The target is the small ubiquitin-related modifier from Chlorella.

Target sequence: MAENDNRNVEDGAPITIKDGNEISFRVKPKTPFQKIFNAYYQKTQQDQNLLKFLFDGQRVRPEETPADLQMEEGDSIDAMINQMGGC

Starting binder: LKKKKKRRRGRLEYFIELPVPYRSRDGRTRYRFRQQIYIIQDDEEDEEEMLRDFRRDVRRTKRILRRNPELLREYRRRALRLNPGPGYYFLLQ

All structures and outcomes described here are computational predictions rather than measurements.

## Trial 1

Q: The binder's loop residue Q41 rests against target T31, and E49, in its first helix, touches target P14 and salt-bridges to K28. What would you expect Q41→N/E49→L to do to binding?

A: Probably strengthen it, and both mutations are carried forward. N41 hydrogen-bonds to target T31 and K35, while L49 only grazes G12 and K28. The shorter amide may fit well enough to outweigh the lost salt bridge.

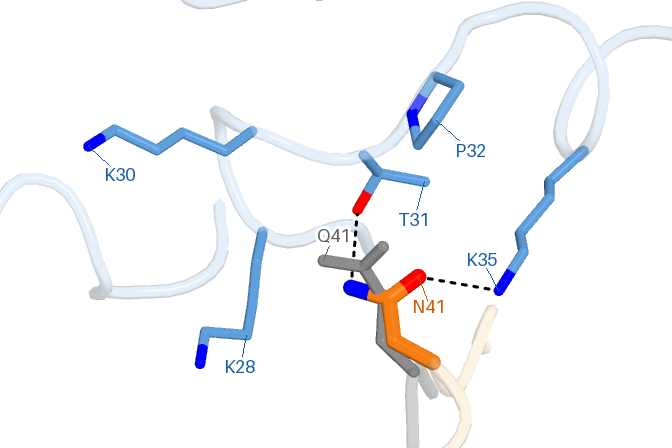
Q41→N near target T31 and K35, with the old side chain gray, the new one orange and target residues blue. Dashes in these pictures mark polar contacts in a single prediction; the discussion ignores those that don't recur across predictions.

## Trial 2

Q: Binder loop residue R11 brushes target Q42, and F15, in the first strand, lies against target K43. Is R11→Q/F15→E a predicted upgrade or downgrade?

A: Neither; a sideways move, and it is not kept. Q11 hydrogen-bonds to the backbone of target K35 and E15 salt-bridges to K43. These exposed polar contacts may merely offset the loss of the aromatic ring.

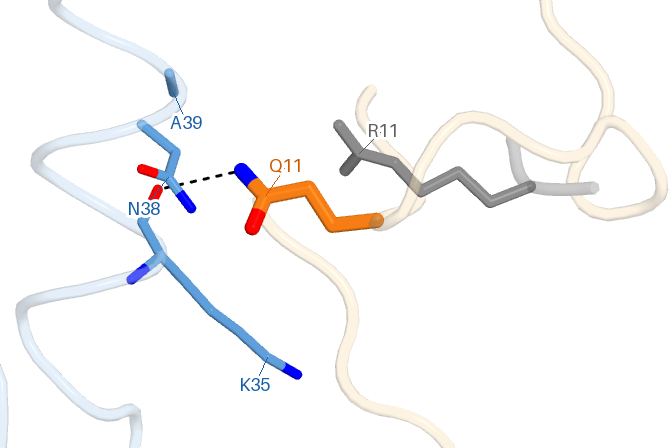
R11→Q near target K35, N38 and A39, with the old binder overlaid on the new pose.

## Trial 3

Q: In the binder's second strand, R34 contacts target K18 and N21 through S24, while Q36 hydrogen-bonds to S24 and touches R26. True or false: R34→K/Q36→K is predicted to bind less tightly than the best design so far.

A: True, far less tightly. K34 only skims target E22, and K36 puts positive charge beside target R26. Lysine probably cannot replace arginine's broad, hydrogen-bonding tip, and repulsion may add to the cost.

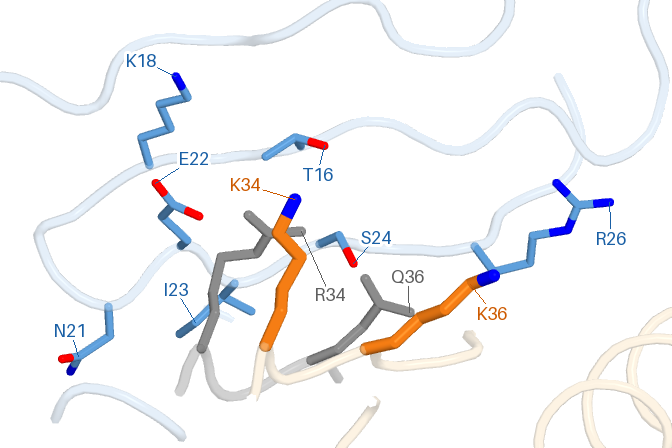
R34→K/Q36→K with target K18, E22, S24 and R26.

## Trial 4

Q: Binder loop residue D42 grazes target K35. In the first helix, D46 salt-bridges to target K28, which L49 brushes. How does D42→N/D46→T/L49→R affect predicted affinity?

A: It decreases sharply. N42 has no stable contact, T46 and R49 make only glancing ones, and the salt bridge disappears. Removing two acids and adding a base probably suits this lysine-bearing surface poorly.

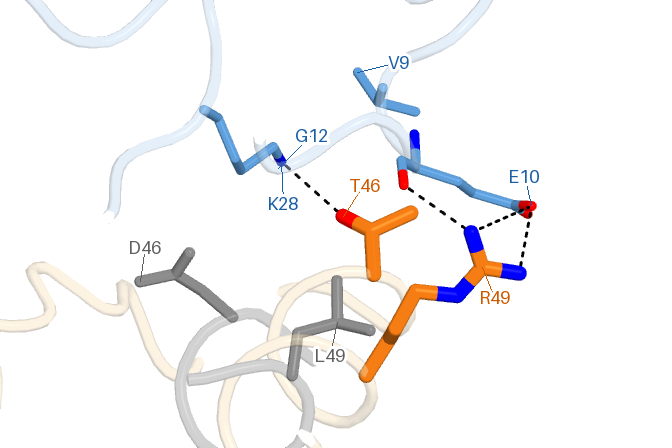
D46→T/L49→R near target E10 and K28.

## Trial 5

Q: The binder's second strand pairs backbones with target E22 and S24 through Q35 and meets R26 through Y38; loop residue I40 skims target K35. What should Q35→E/Y38→R/I40→Y do to binding?

A: Probably weaken it. The binder shifts, and E35 gains a salt bridge to target K43 but loses its backbone bond to E22. Y40 reaches target P14, and R38 sits against R26. Disturbed strand pairing and like-charge repulsion are plausible causes.

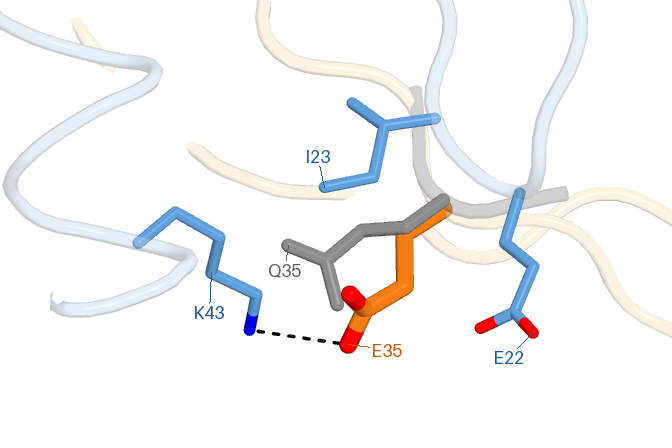
Q35→E with target E22, I23 and K43.

## Trial 6

Q: Binder I16, in the first strand, and F54, in the first helix, make no lasting target contact, while L49 grazes target G12 and K28. Is I16→L/L49→E/F54→A a predicted upgrade or downgrade?

A: An upgrade, and all three are kept. E49 restores the salt bridge to target K28, while L16 and A54 stay off the interface. The charge pair is the likeliest explanation, which hints that N41 drove the gain in trial 1, though neither mutation is tested alone.

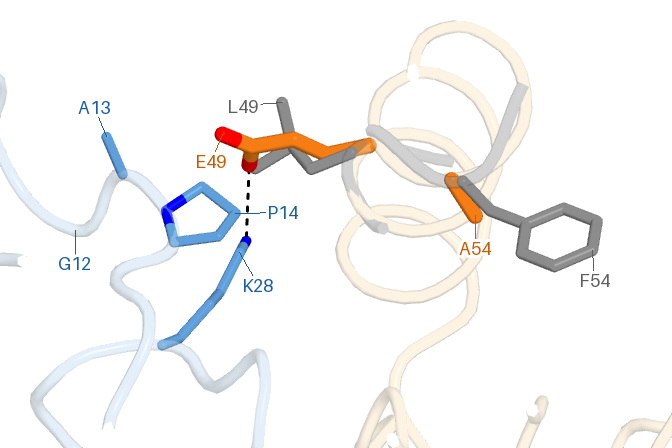
L49→E/F54→A with target G12, P14 and K28.

## Trial 7

Q: Binder F33, in the second strand, lightly touches target N21, and loop residue N83 has no regular contact. True or false: F33→E/N83→S is predicted to loosen binding.

A: True. E33 only brushes target N21 and E22, and S83 still makes no stable contact. An acid near E22 could be unwelcome, but such faint contacts do not explain the result.

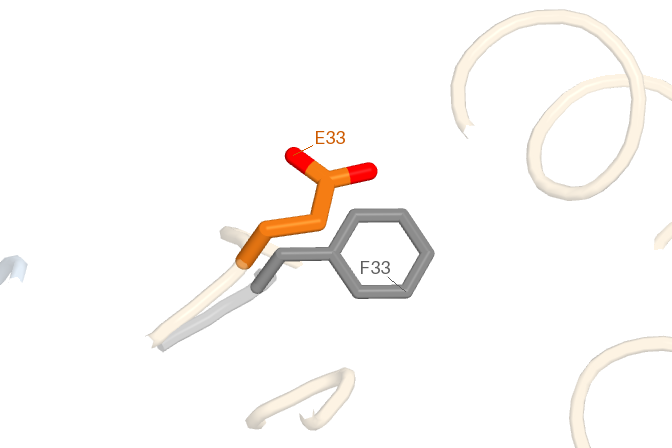
F33→E, with no target residue close enough to be drawn.

## Trial 8

Q: Binder Q35 makes backbone hydrogen bonds with target E22 and S24, and D46 salt-bridges to target K28. Evaluate the effect of Q35→H/D46→K on predicted affinity.

A: Affinity decreases. H35 keeps the backbone bonds and adds a hydrogen bond to target K43, but K46 only skims K28. Reversing the charge opposite that lysine is the likelier cause.

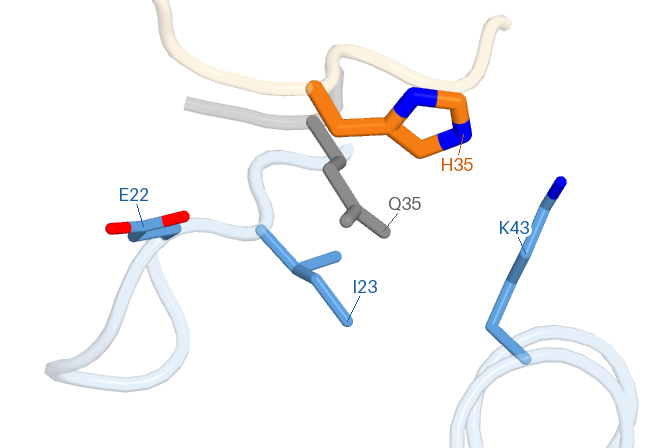
Q35→H beside target E22, I23 and K43.

## Trial 9

Q: Along the binder's first helix, D46 salt-bridges to target K28, while D53 salt-bridges to R26 and touches P14. What would you expect of D46→N/D53→F?

A: Probably weaker binding. N46 hydrogen-bonds to target K28 and F53 rests on P14, but both salt bridges are gone. Neutral contacts seem a poor substitute opposite these basic residues.

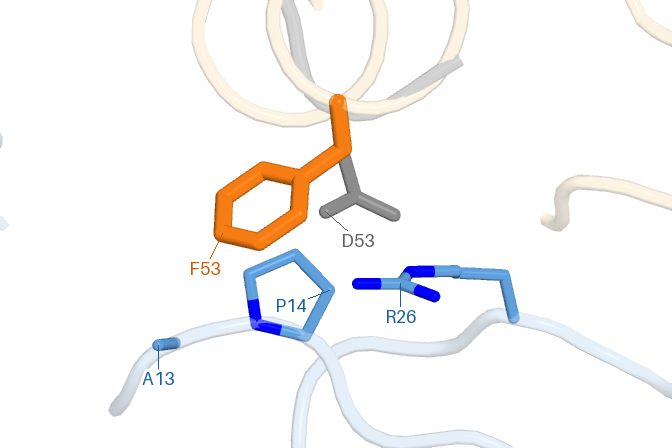
D53→F near target P14 and R26, with the old binder overlaid on the new pose.

## Trial 10

Q: Binder R34 spans target K18, E22, I23 and S24, and Y38 lies against target R26. Is R34→V/Y38→F a predicted upgrade or downgrade?

A: A large downgrade. V34 reaches only target E22 and I23, while F38 keeps the R26 contact. Valine suits strands, but its lack of reach and polar groups probably matters more here. The missing tyrosine hydroxyl may also count.

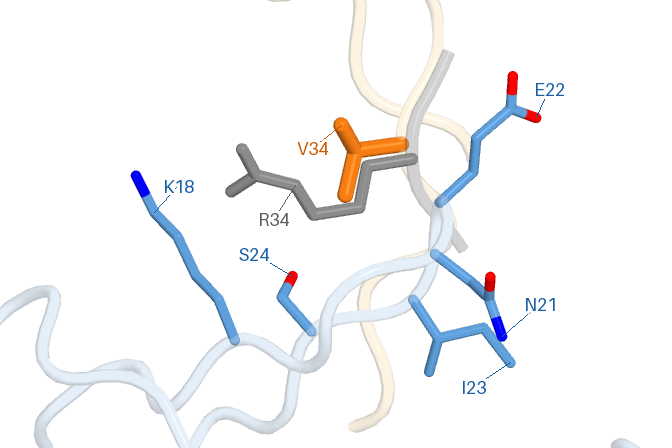
R34→V with target K18, E22, I23 and S24.

## Trial 11

Q: Binder F15 touches target K43, while R34 and Q35 line the target strand around E22 and S24. True or false: F15→Y/R34→K/Q35→K is expected to bind less tightly than the best design so far.

A: True. Y15 still meets target K43 and the binder's K35 retains its backbone bonds, but K34 contacts only target E22. As in trial 3, positive charge alone seems unable to do arginine's job.

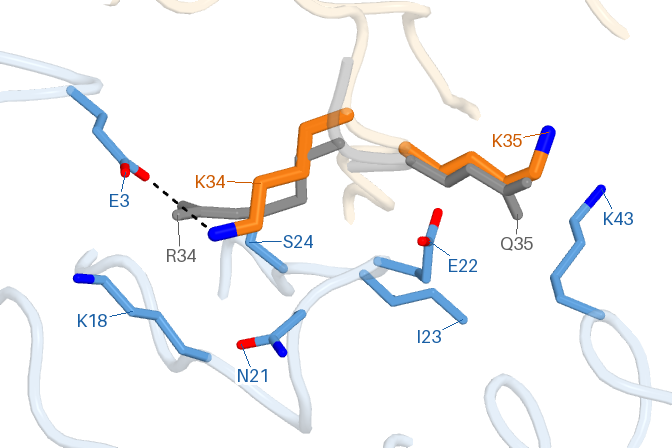
R34→K/Q35→K with target K18, E22, S24 and K43.

## Trial 12

Q: Binder Q36 hydrogen-bonds to target S24 and touches R26, while loop residue L82 has no persistent contact. What does Q36→H/L82→V do to predicted affinity?

A: Affinity falls. H36 touches target T16, S24 and R26 without the hydrogen bond, and V82 grazes K43. Binder R34 also loses its contact with target K18, so the stiffer ring may unsettle the surrounding fit.

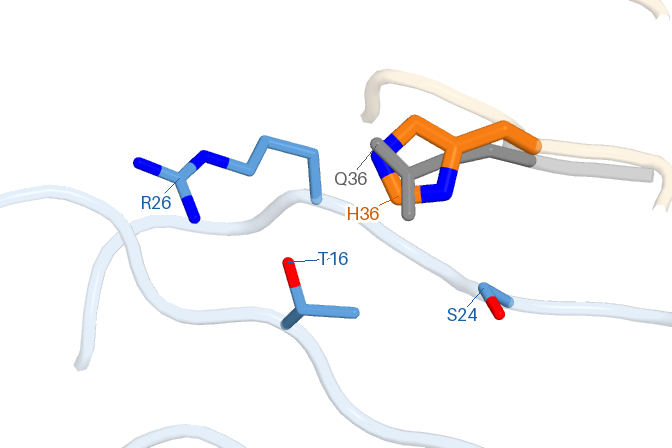
Q36→H with target T16, S24 and R26.

## Trial 13

Q: Binder F15 rests against target K43, and R34 covers target K18 and E22 through S24. How would you expect F15→E/R34→H to change binding?

A: It probably weakens. E15 salt-bridges to target K43 and binder R78 to target E22, but H34 touches only E22. Since F15→E was part of a neutral pair in trial 2, suspicion falls on losing R34.

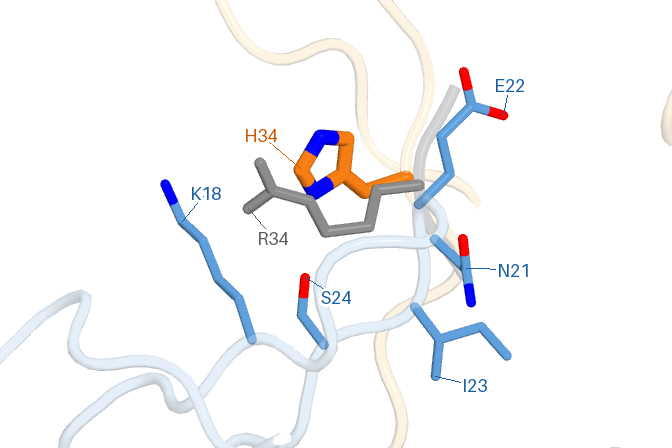
R34→H with target K18, E22, I23 and S24.

## Trial 14

Q: Binder E13, in the first strand, grazes target A39 and Q42, and F33 brushes N21. In the second strand, I37 bonds to the backbone of target S24 and R26 and nestles against F25 and K43. Is E13→Y/F33→M/I37→M a predicted upgrade or downgrade?

A: A downgrade. Y13 leans on target A39 and Q42, M33 loses contact, and M37 adds target I23 and A39. More contact need not mean a better fit: flexible methionine may brace the strand less well than branched isoleucine.

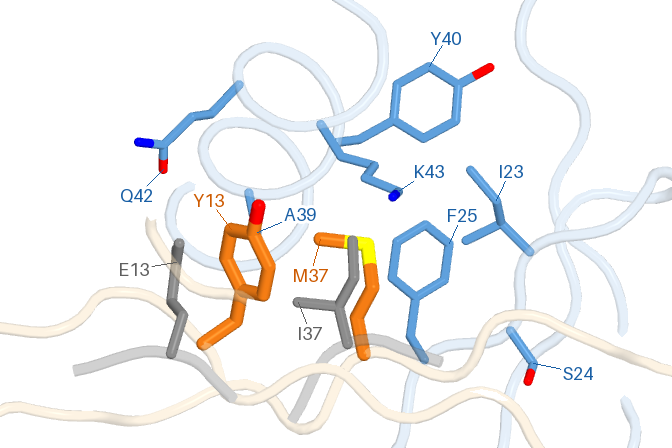
E13→Y/I37→M with target I23, F25, A39, Q42 and K43.

## Trial 15

Q: Binder E13 skims target A39 and Q42, and L51, in the first helix, has no stable contact. True or false: E13→N/L51→E is predicted to weaken binding.

A: False; it tightens, and both mutations are kept. N13 only brushes target A39, and E51 stays off the interface. Elsewhere, binder R34 gains a hydrogen bond to target S24 as Q36 loses one, and M50 reaches target K28. The benefit appears indirect, as the mutated residues' own contacts do not explain it.

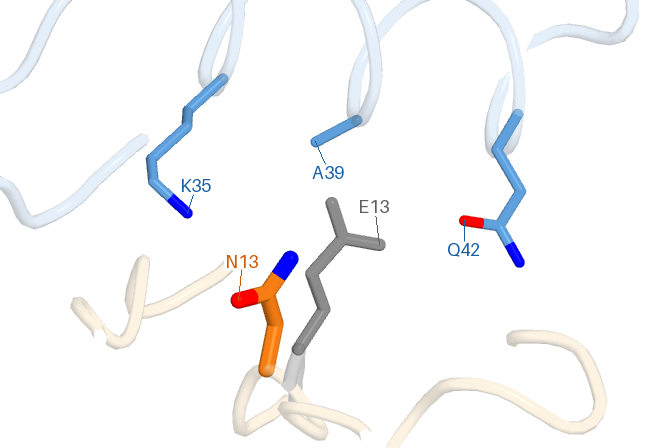
E13→N near target K35, A39 and Q42.

## Trial 16

Q: Binder R34 now salt-bridges to target D19 and hydrogen-bonds to N21, I23 and S24. Helix residue M50 touches target P14 and R26 through K28, while P21, in the binder's first strand, has no steady contact. How does P21→I/R34→K/M50→Y affect predicted affinity?

A: It drops steeply. K34 retains only target E22, Y50 only K28, and I21 adds no contact. Lysine cannot reproduce arginine's network, and tyrosine may be too rigid for methionine's niche.

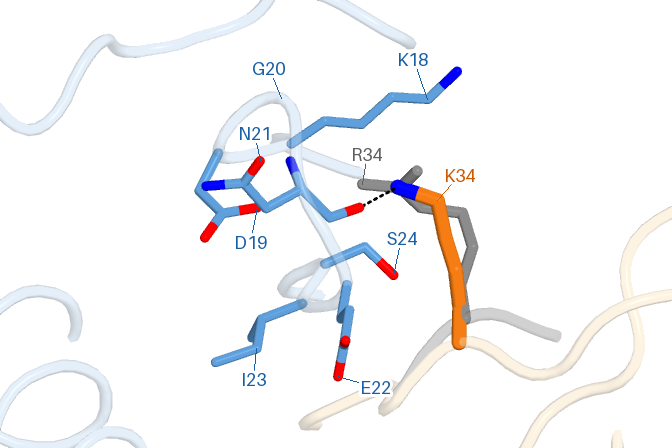
R34→K with target D19, N21, E22, I23 and S24.

## What the predictions favor

The best design comes from trial 15 and is predicted to bind far better than the start. It carries E13→N/I16→L/Q41→N/L51→E/F54→A.

Final binder: LKKKKKRRRGRLNYFLELPVPYRSRDGRTRYRFRQQIYIINDDEEDEEEMERDARRDVRRTKRILRRNPELLREYRRRALRLNPGPGYYFLLQ

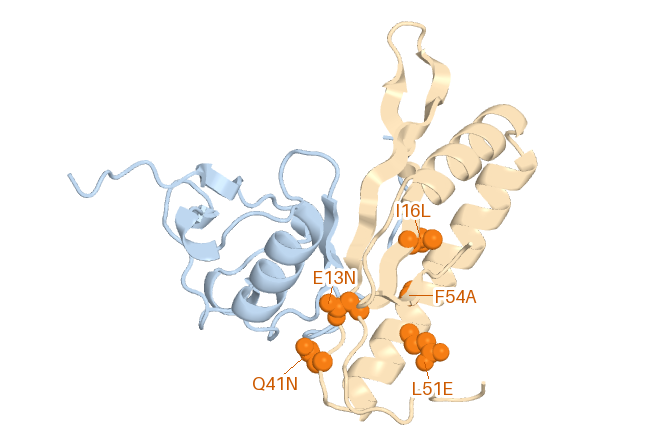
The final complex, with the target pale blue, the binder pale orange and side chains that differ from the start as orange spheres.

The predictions favor a binder strand that pairs with the backbone of target E22, S24 and R26 through positions 35, 37 and 39. Isoleucines at 37 and 39 cover the hydrophobic patch at target F25 and V27, with glutamines at 35 and 36 and tyrosine at 38 alongside. Position 34 appears to need arginine: every variant replacing it fares worse, although each carries other mutations too.

On the binder's helix, the models favor acids facing basic target residues: D46 and E49 for K28, D53 for R26 and R7, and D57 for R7. Flexible M50 fits among target P14, V27 and K28, and the small amide of binder N41 hydrogen-bonds to target T31.

The predictions argue against placing positive charge opposite target R26 or K28, neutralizing D46 or D53, and accepting extra contacts at the expense of strand pairing or the R34 network.